# Side-chain substitutions in a minibinder for a Thiomicrospira DUF4168 protein

The target is a DUF4168 domain-containing protein from Thiomicrospira.

Target sequence: MKLWMAALALSGGMMTTQVALAHNHTAPVSAETSAMPSDADVDLFAQSIINVENLKQKYQMDLMQMPEAEVTEQLLEEVNARFEQEAIALIEKEGMSVEKYGEMIGLLQQNPEFLAKVQQRVDALQ

Starting binder: NKKKKRKILLLFLFFDIFLSIYEIVEKIIKSGGGSEEAERMMKIYLKMLKVMVRRYKKILNDDD

This is the structural model for those sequences.
């Protein structure tokens, strides 16, 4: 598994806190509410993940190169505000709302098939 | 309460930047090298934790 999956799992876990342990297959029910997102939605989500991960890596590199004394709480507040705006723009640029992005992160925690599909798509795009 | 969920998501996406710093610090300590670098990175991580907690509390107390 790639580091981006671990990072997104932590973000989603903090947001939803639901522990969806792998249940064995249930009897087929009519289209579960957890129906697999369309291939188009998986594509948008995968590209959004990559864009946001690249943004995170840019900020991480910038901060890690600074002397500790220059990384003040005020600077981190300002960086957080800028990151927030840039992340929103990157997600919405792909045609995906931030709310949808968050829902799909939550789905990663609950649906191993979706997780595998997203991982395959992210790997293909890199 | 969709607005709060959105703000919390964005805050935790930002915090992910610093989770890898913690993993790097753990590696440095286990290898026995670069203890001053590990301390610098840990100080940065702790400052980020303070900022995150303050932002999170603000989101919980704000109804915009």
């Amino acid at each position: 598994m790639k580091l981006w999956m671990a990072a997104l799992a932590l973000s989603g876990g903090m947001m939803t806190t639901q522990v969806a342990l792998a249940h064995n297959h249930t009897a087929p029910v009519s289209a579960e509410t957890s129906a697999m997102p369309s291939d188009a939605d998986v594509d948008l989500f995968a590209q959004s993940i990559i864009n946001v991960e690249n943004l995170k890596q840019k900020y991480q590199m910038d901060l890690m190169q600074m002397p500790e004394a220059e990384v003040t709480e005020q600077l981190l507040e300002e960086v957080n505000a800028r990151f927030e705006q840039e992340a929103i723009a990157l997600i919405e640029k792909e045609g995906m709302s931030v709310e949808k992005y968050g829902e799909m992160i939550g789905l990663l925690q609950q649906n191993p098939e979706f997780l595998a599909k997203v991982q395959q798509r992210v790997d293909a795009l890199q | 309460n969709k607005k709060k969920k959105r703000k919390i998501l964005l805050l935790f996406l930002f915090f992910d930047i610093f989770l890898s710093i913690y993993e790097i610090v753990e590696k440095i300590i286990k290898s026995g090298g670069g203890s001053e670098e590990a301390e610098r990175m840990m100080k940065i991580y702790l400052k980020m934790l303070k900022v995150m907690v303050r932002r999170y509390k603000k989101i919980l107390n704000d109804d915009d």

All structures and outcomes here are computed rather than measured, so real binding may behave differently.

## Step 1: L9T, F14I, R54M

Together, L9T, F14I and R54M are expected to reduce affinity sharply. In the starting binder, Leu9 and Phe14 sit on the first helix, Leu9 against the target's Met15 and Gly102, and Phe14 against its Val79, Asn80 and Phe83. Arg54, on the binder's second helix, forms salt bridges with target Glu73 and Glu77.

The variant cannot be placed reliably on the target. Smaller, β-branched side chains could weaken the packing, and methionine cannot form salt bridges, but these effects are inseparable here. The starting design remains the incumbent, meaning the best design so far.

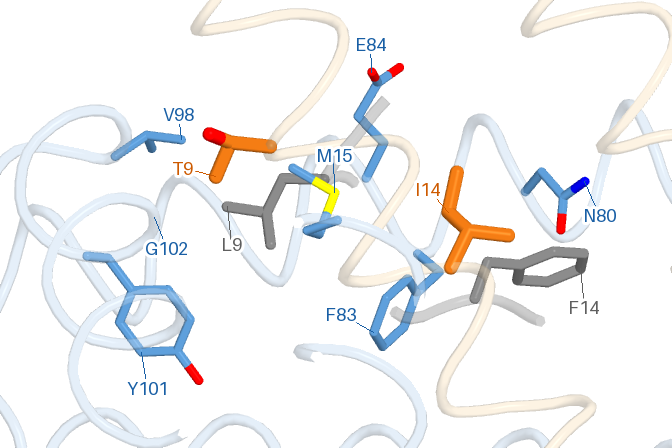
F14I and L9T near target Met15, Asn80, Phe83 and Gly102, with old side chains in gray, new ones in orange and target residues in blue. Each close-up shows one of several predicted models, with close polar atoms joined by dashes; the text goes by what most predictions agree on, which may be fewer bonds.

## Step 2: K5G, D16N, R54K

The predicted effect of K5G, D16N and R54K is positive. On the binder's first helix, Lys5 only grazed target Met15, while Gly5 lies lightly against target Val98, Glu99 and Gly102. Binder Asp16 had a salt bridge to target Lys56 and a hydrogen bond to Ser11; Asn16 hydrogen-bonds to that lysine instead. Binder Lys54 keeps the salt bridge to target Glu77 but not to Glu73.

The binder also shifts, bringing its Ile8 onto target Gly102 and Ile105 and its Leu9 onto Ile88, while its Arg6 leaves target Glu99. This new hydrophobic packing may explain the gain, though no single substitution can be credited. All three are carried forward.

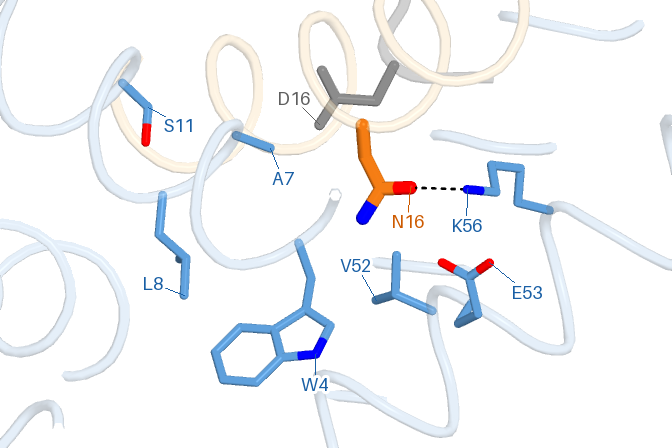
D16N with target Ala7, Ser11, Glu53 and Lys56.

## Step 3: G5N

G5N is expected to reduce affinity substantially. Where the binder's glycine made only glancing contact, Asn5 packs against target Glu99, Gly102 and Glu103 and hydrogen-bonds to the Glu99 backbone.

Elsewhere, however, binder Leu9 loses target Ile88, Leu10 loses Glu84 and Ile17 loses Lys56. A plausible reading is that the shifted pose leaves little room at position 5, so a side chain there disturbs packing along the helix. The incumbent keeps its glycine.

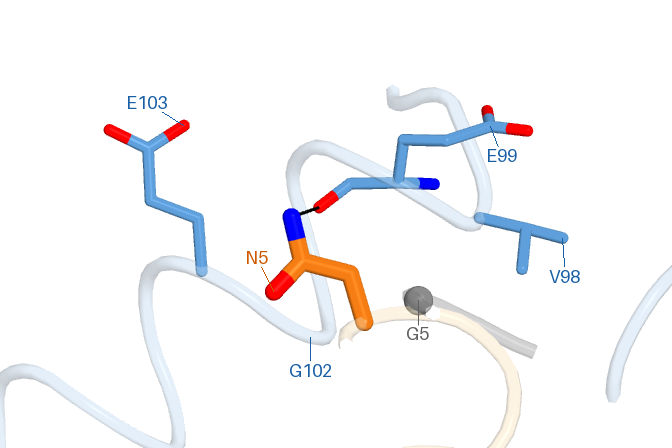
G5N beside target Val98, Glu99, Gly102 and Glu103.

## Step 4: F14Y

F14Y is expected to enhance affinity. In the incumbent's pose, binder Phe14 has no consistent contact with the target. Tyr14 packs against target Asn80 and Glu84 and hydrogen-bonds to the latter.

Tyrosine adds just a hydroxyl, which seems to give the ring a polar anchor suited to this amide and carboxylate surface. That apparently outweighs some lost packing by binder Leu11 and Leu13. Tyr14 joins the incumbent.

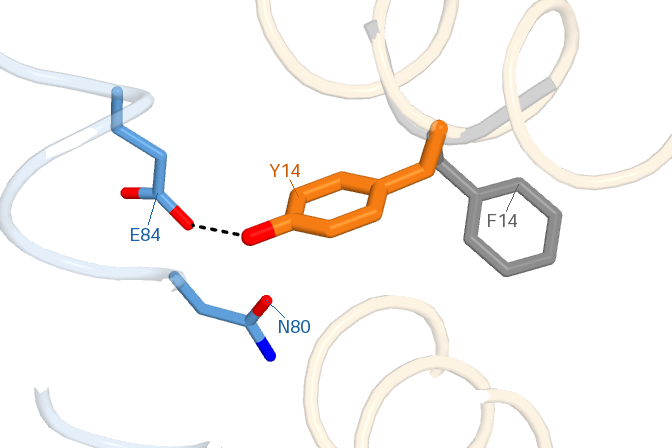
F14Y next to target Asn80 and Glu84.

## Step 5: M48Q

For M48Q, the predicted effect is strongly negative. Met48, on the binder's second helix, rests against target Leu63 and Leu76, and with glutamine there the model finds no dependable binding pose.

The side chains are similar in length, which points to polarity as the cause. An amide pressed against leucines would give up water without finding a hydrogen-bond partner. Met48 stays.

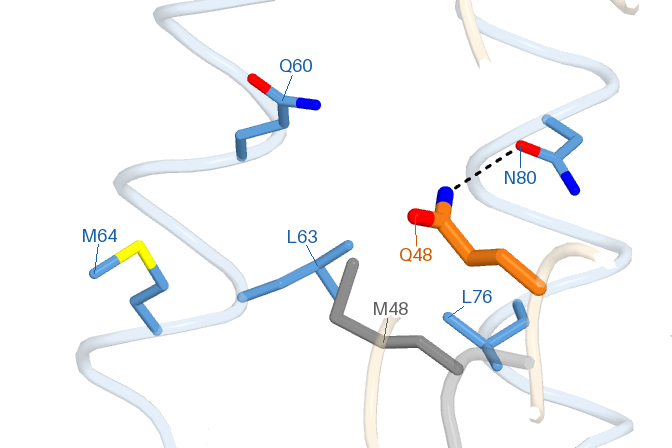
M48Q among target Gln60, Leu63, Met64, Leu76 and Asn80.

## Step 6: K2R, F15K, S20D

Combining K2R, F15K and S20D on the first helix has a positive predicted effect. Binder Lys2 simply packed on target Glu99, whereas Arg2 forms a salt bridge with Glu92, lies against Val98 and Glu99, and hydrogen-bonds to Glu99 through its own backbone. Binder Phe15 touched target Leu10 and Ser11; Lys15 merely brushes Gln109.

Binder Asp20 replaces the serine's hydrogen bond to target Gln60 with a salt bridge to Lys56, although it sits near the similarly charged Glu53. Binder Arg6 also pairs with target Glu84. Better charge matching could account for the gain, but the individual shares are unknown. This variant becomes the incumbent.

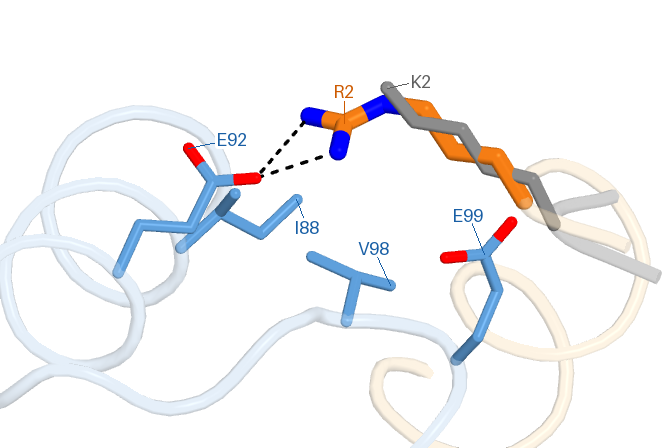
K2R with target Ile88, Glu92, Val98 and Glu99.

## Step 7: I8F, F12W, Y14T

I8F, F12W and Y14T are expected to reduce affinity by a large margin. At binder position 8, phenylalanine keeps target Gly102 but loses Ile105. At position 12, tryptophan keeps target Ile105 but loses Leu108. Binder Thr14 still hydrogen-bonds to target Glu84, without the tyrosine's packing on Asn80 and Glu84.

The pose moves, and binder Arg2 and Arg6 lose their salt bridges. The larger rings may fit poorly against the target helix, or the missing tyrosine ring may matter more. None of these substitutions is kept.

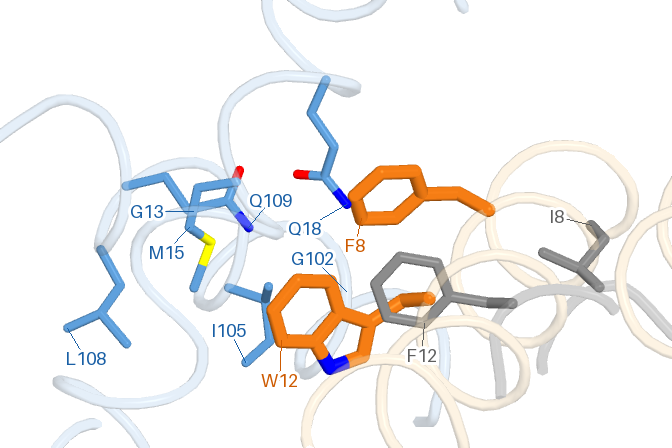
F12W and I8F near target Gly102, Ile105, Leu108 and Gln109.

## Step 8: E23N, I24E, M41K

With E23N, I24E and M41K, predicted affinity is essentially unchanged. Binder positions 23 and 24, late in the first helix, have no steady target contacts beforehand, and afterward Asn23 only grazes target Leu3.

On the second helix, binder Lys41 packs against target Met64 as the methionine did, presumably using the hydrocarbon part of its side chain. The salt bridge from binder Arg6 to target Glu84 and the contact from binder Phe12 to target Leu108 disappear at no evident net cost. The incumbent stands.

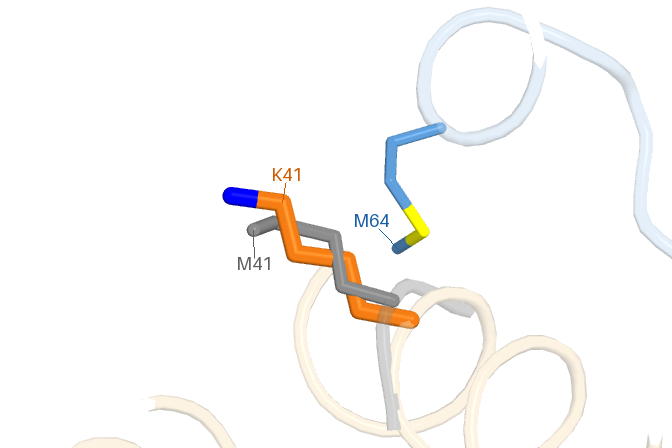
M41K beside target Met64.

## Step 9: N16G

The predicted effect of N16G is neutral. By now, binder Asn16 makes only faint contact with target Leu10, Ser11 and Lys56, and glycine makes no lasting contact at all.

The amide therefore seems to contribute little to the current interface, even though it formed a hydrogen bond when introduced. The incumbent retains Asn16.

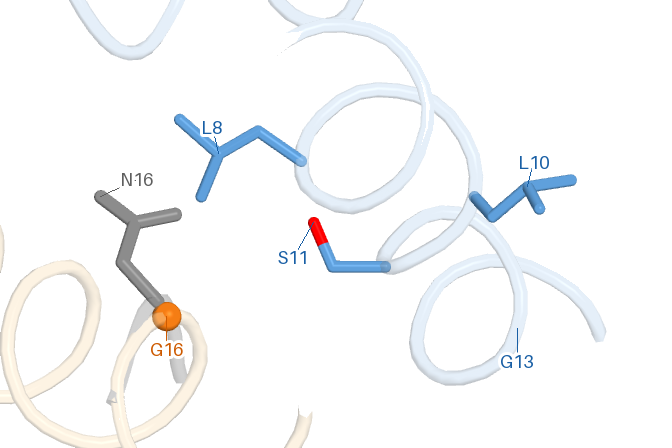
N16G near target Leu8, Leu10, Ser11 and Gly13.

## Step 10: R6E, I21E, I44F

The set R6E, I21E and I44F has a strongly negative predicted effect. Binder Glu6 still packs on target Ile88 and now touches Val98, but cannot form the arginine's salt bridge to Glu84. Binder Glu21 brushes target Met15 and Gln60, where isoleucine had no stable contact. On the second helix, binder Phe44 meets the same target residues as Ile44: Met64, Glu68 and Val71.

The binder repositions, separating its Ile17 from target Phe83 and its Asp20 from Lys56. Since step 8 tolerated losing the Arg6 salt bridge, repulsion from the acidic target surface or extra bulk at position 44 is a likelier explanation. The incumbent is unchanged.

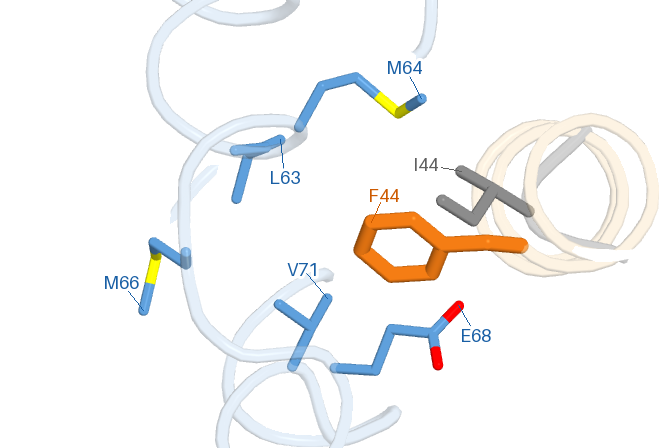
I44F with target Leu63, Met64, Glu68 and Val71, the old binder superimposed on the new pose.

## Step 11: L49M

L49M is expected to leave affinity about where it is. Neither leucine nor methionine at this second-helix position holds a contact with the target, so a neutral swap between similar hydrophobic residues is unsurprising. Binder Asp20 picks up a contact with target Leu3, to no clear benefit, and Leu49 stays.

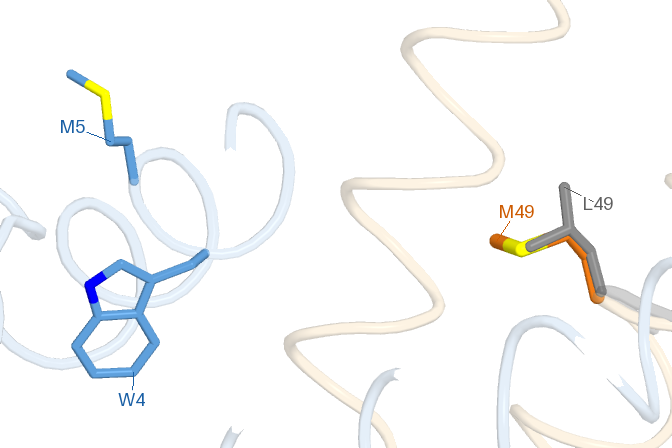
L49M with target Trp4 and Met5.

## Step 12: I24E

Taken alone, I24E has no appreciable predicted effect. Binder residue 24 stays out of steady contact in either form, which probably explains why it accepts a charge.

At the other end of the helix, the backbone hydrogen bond to target Glu99 passes from binder Arg2 to Asn1, and binder Arg6 again parts from target Glu84. These contacts appear easy to rearrange. The substitution is not adopted.

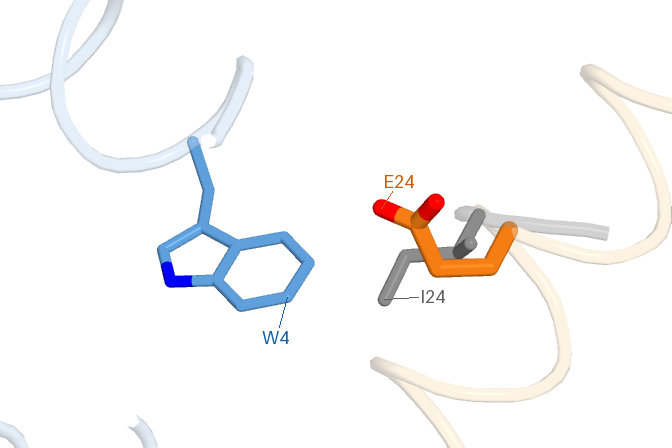
I24E near target Trp4.

## Step 13: F12L, L13K, E23S

A large reduction in affinity is expected from F12L, L13K and E23S. In the incumbent, binder Phe12 covers target Ile105 and Leu108, Leu13 rests on target Phe83, and Glu23 has no regular partner. The variant yields no trustworthy pose, so its contacts cannot be compared.

Placing a charged lysine against target Phe83 is the most suspicious change, although shrinking binder residue 12 could also cost packing. All three are discarded.

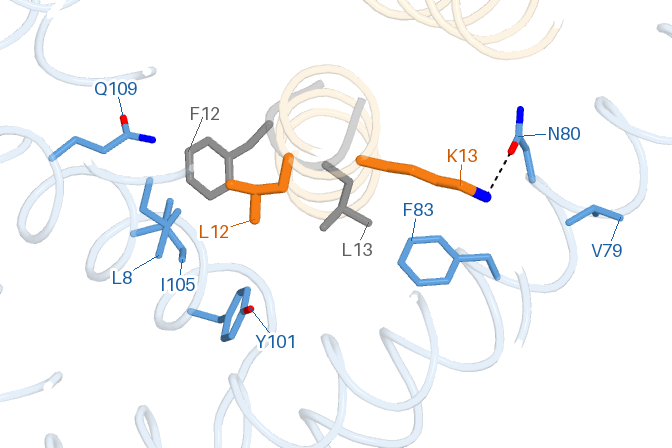
F12L and L13K near target Phe83, Tyr101, Ile105 and Gln109.

## Step 14: F12Y

F12Y makes little difference to predicted affinity. Binder Tyr12 keeps the contact with target Ile105 but gives up Leu108, while binder Leu9 and Leu13 gain packing on target Ile105 and Val52, respectively.

Unlike at position 14, the added hydroxyl finds no hydrogen-bond partner on the target. The result also suggests that losing Leu108 was not enough to explain step 7. The incumbent keeps Phe12.

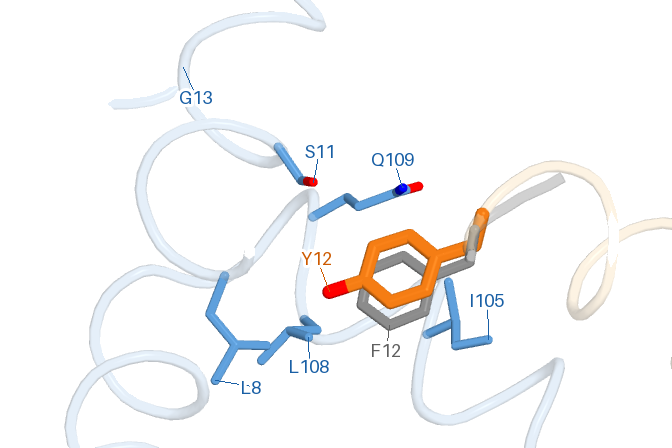
F12Y with target Ser11, Ile105, Leu108 and Gln109.

## Step 15: R2M, L46F, K54I

For R2M, L46F and K54I, the predicted effect is roughly neutral. Binder Met2 loses the arginine's contacts with target Glu92, Val98 and Glu99, and binder Ile54 loses the lysine's salt bridge, by now made with target Glu73. Binder position 46, on the second helix, stays off the interface.

A new backbone hydrogen bond from binder Gly5 to target Glu99 may compensate a little. The lost salt bridges may also be worth little, as is common for charge pairs exposed to water. The incumbent stays in place.

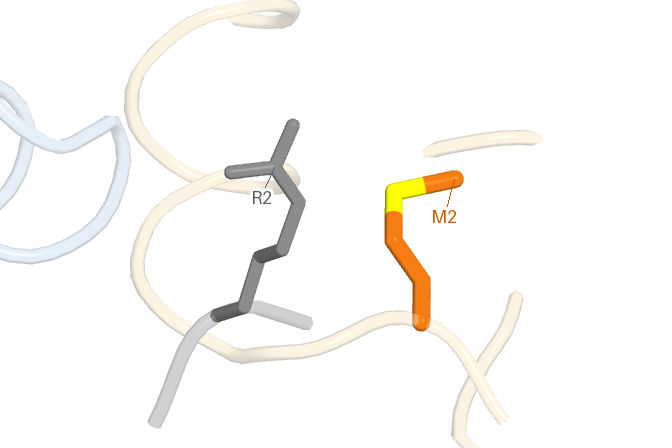
R2M with the old binder superimposed on the new pose and no target residue near enough to draw.

## Step 16: R40K, L46V, M48F

R40K, L46V and M48F, all on the second helix, are expected to reduce affinity. Binder Lys40 preserves the arginine's hydrogen bonds to the backbone of target Met64 and Met66 and adds packing on Pro67. Binder Val46 has no steady contact, and Phe48 meets target Leu63 and Leu76 as methionine did.

The contacts do not clearly explain the decline. A rigid ring may fit the leucines less well than flexible methionine, but that is not tested separately. The variant is set aside.

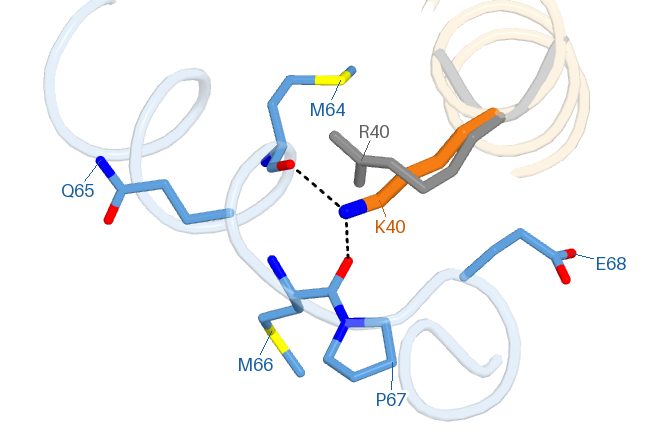
R40K alongside target Met64, Gln65, Met66, Pro67 and Glu68.

## The final design

The best design is the one from step 6, carrying K2R, K5G, F14Y, F15K, D16N, S20D and R54K. Its predicted affinity is far better than that of the starting binder, and its interface is modelled with confidence.

Final binder: NRKKGRKILLLFLYKNIFLDIYEIVEKIIKSGGGSEEAERMMKIYLKMLKVMVKRYKKILNDDD

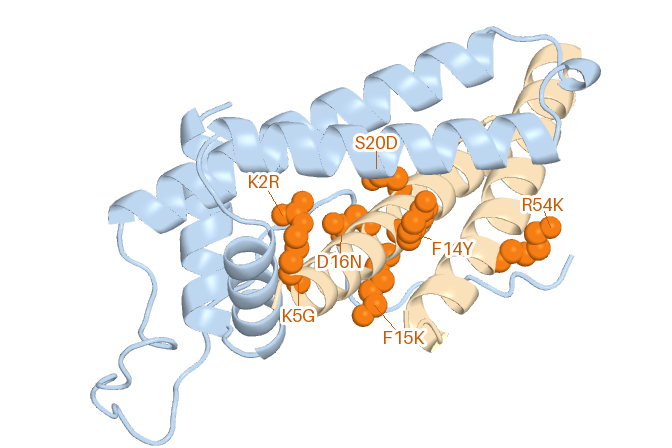
The whole final complex, with the target pale blue, the binder pale orange and side chains that differ from the start as orange spheres.

## What this target wants from a binder

The predictions favor hydrophobic packing from both binder helices. On the first, Ile8 and Phe12 cover the target around Ile105, Leu9 meets Ile88, Ile91 and Tyr101, and Leu13 and Ile17 rest on Phe83. On the second, Ile44, Met48 and Val51 pack against the surface formed by target Leu63, Met64, Val71 and Leu76.

Single substitutions give the clearest guidance. The model prefers glycine to asparagine at binder position 5, tyrosine to phenylalanine at 14, where it bonds to target Glu84, and nonpolar methionine to glutamine at 48. Position 12 accepts either phenylalanine or tyrosine, and positions 16, 24 and 49 tolerate the changes tried.

Around this core, the favored design sets basic residues against target Glu68, Glu73, Glu84 and Glu92, and Asp20 against target Lys56, though the salt bridges from binder positions 2, 6 and 54 look dispensable. The predictions argue most directly against polarity at 48 and against asparagine at 5. More tentatively, because these came in combinations, they discourage a charge at 13, an acid at 6, small polar residues at 9 and 14, and bulkier rings at 8, 12, 44 and 48.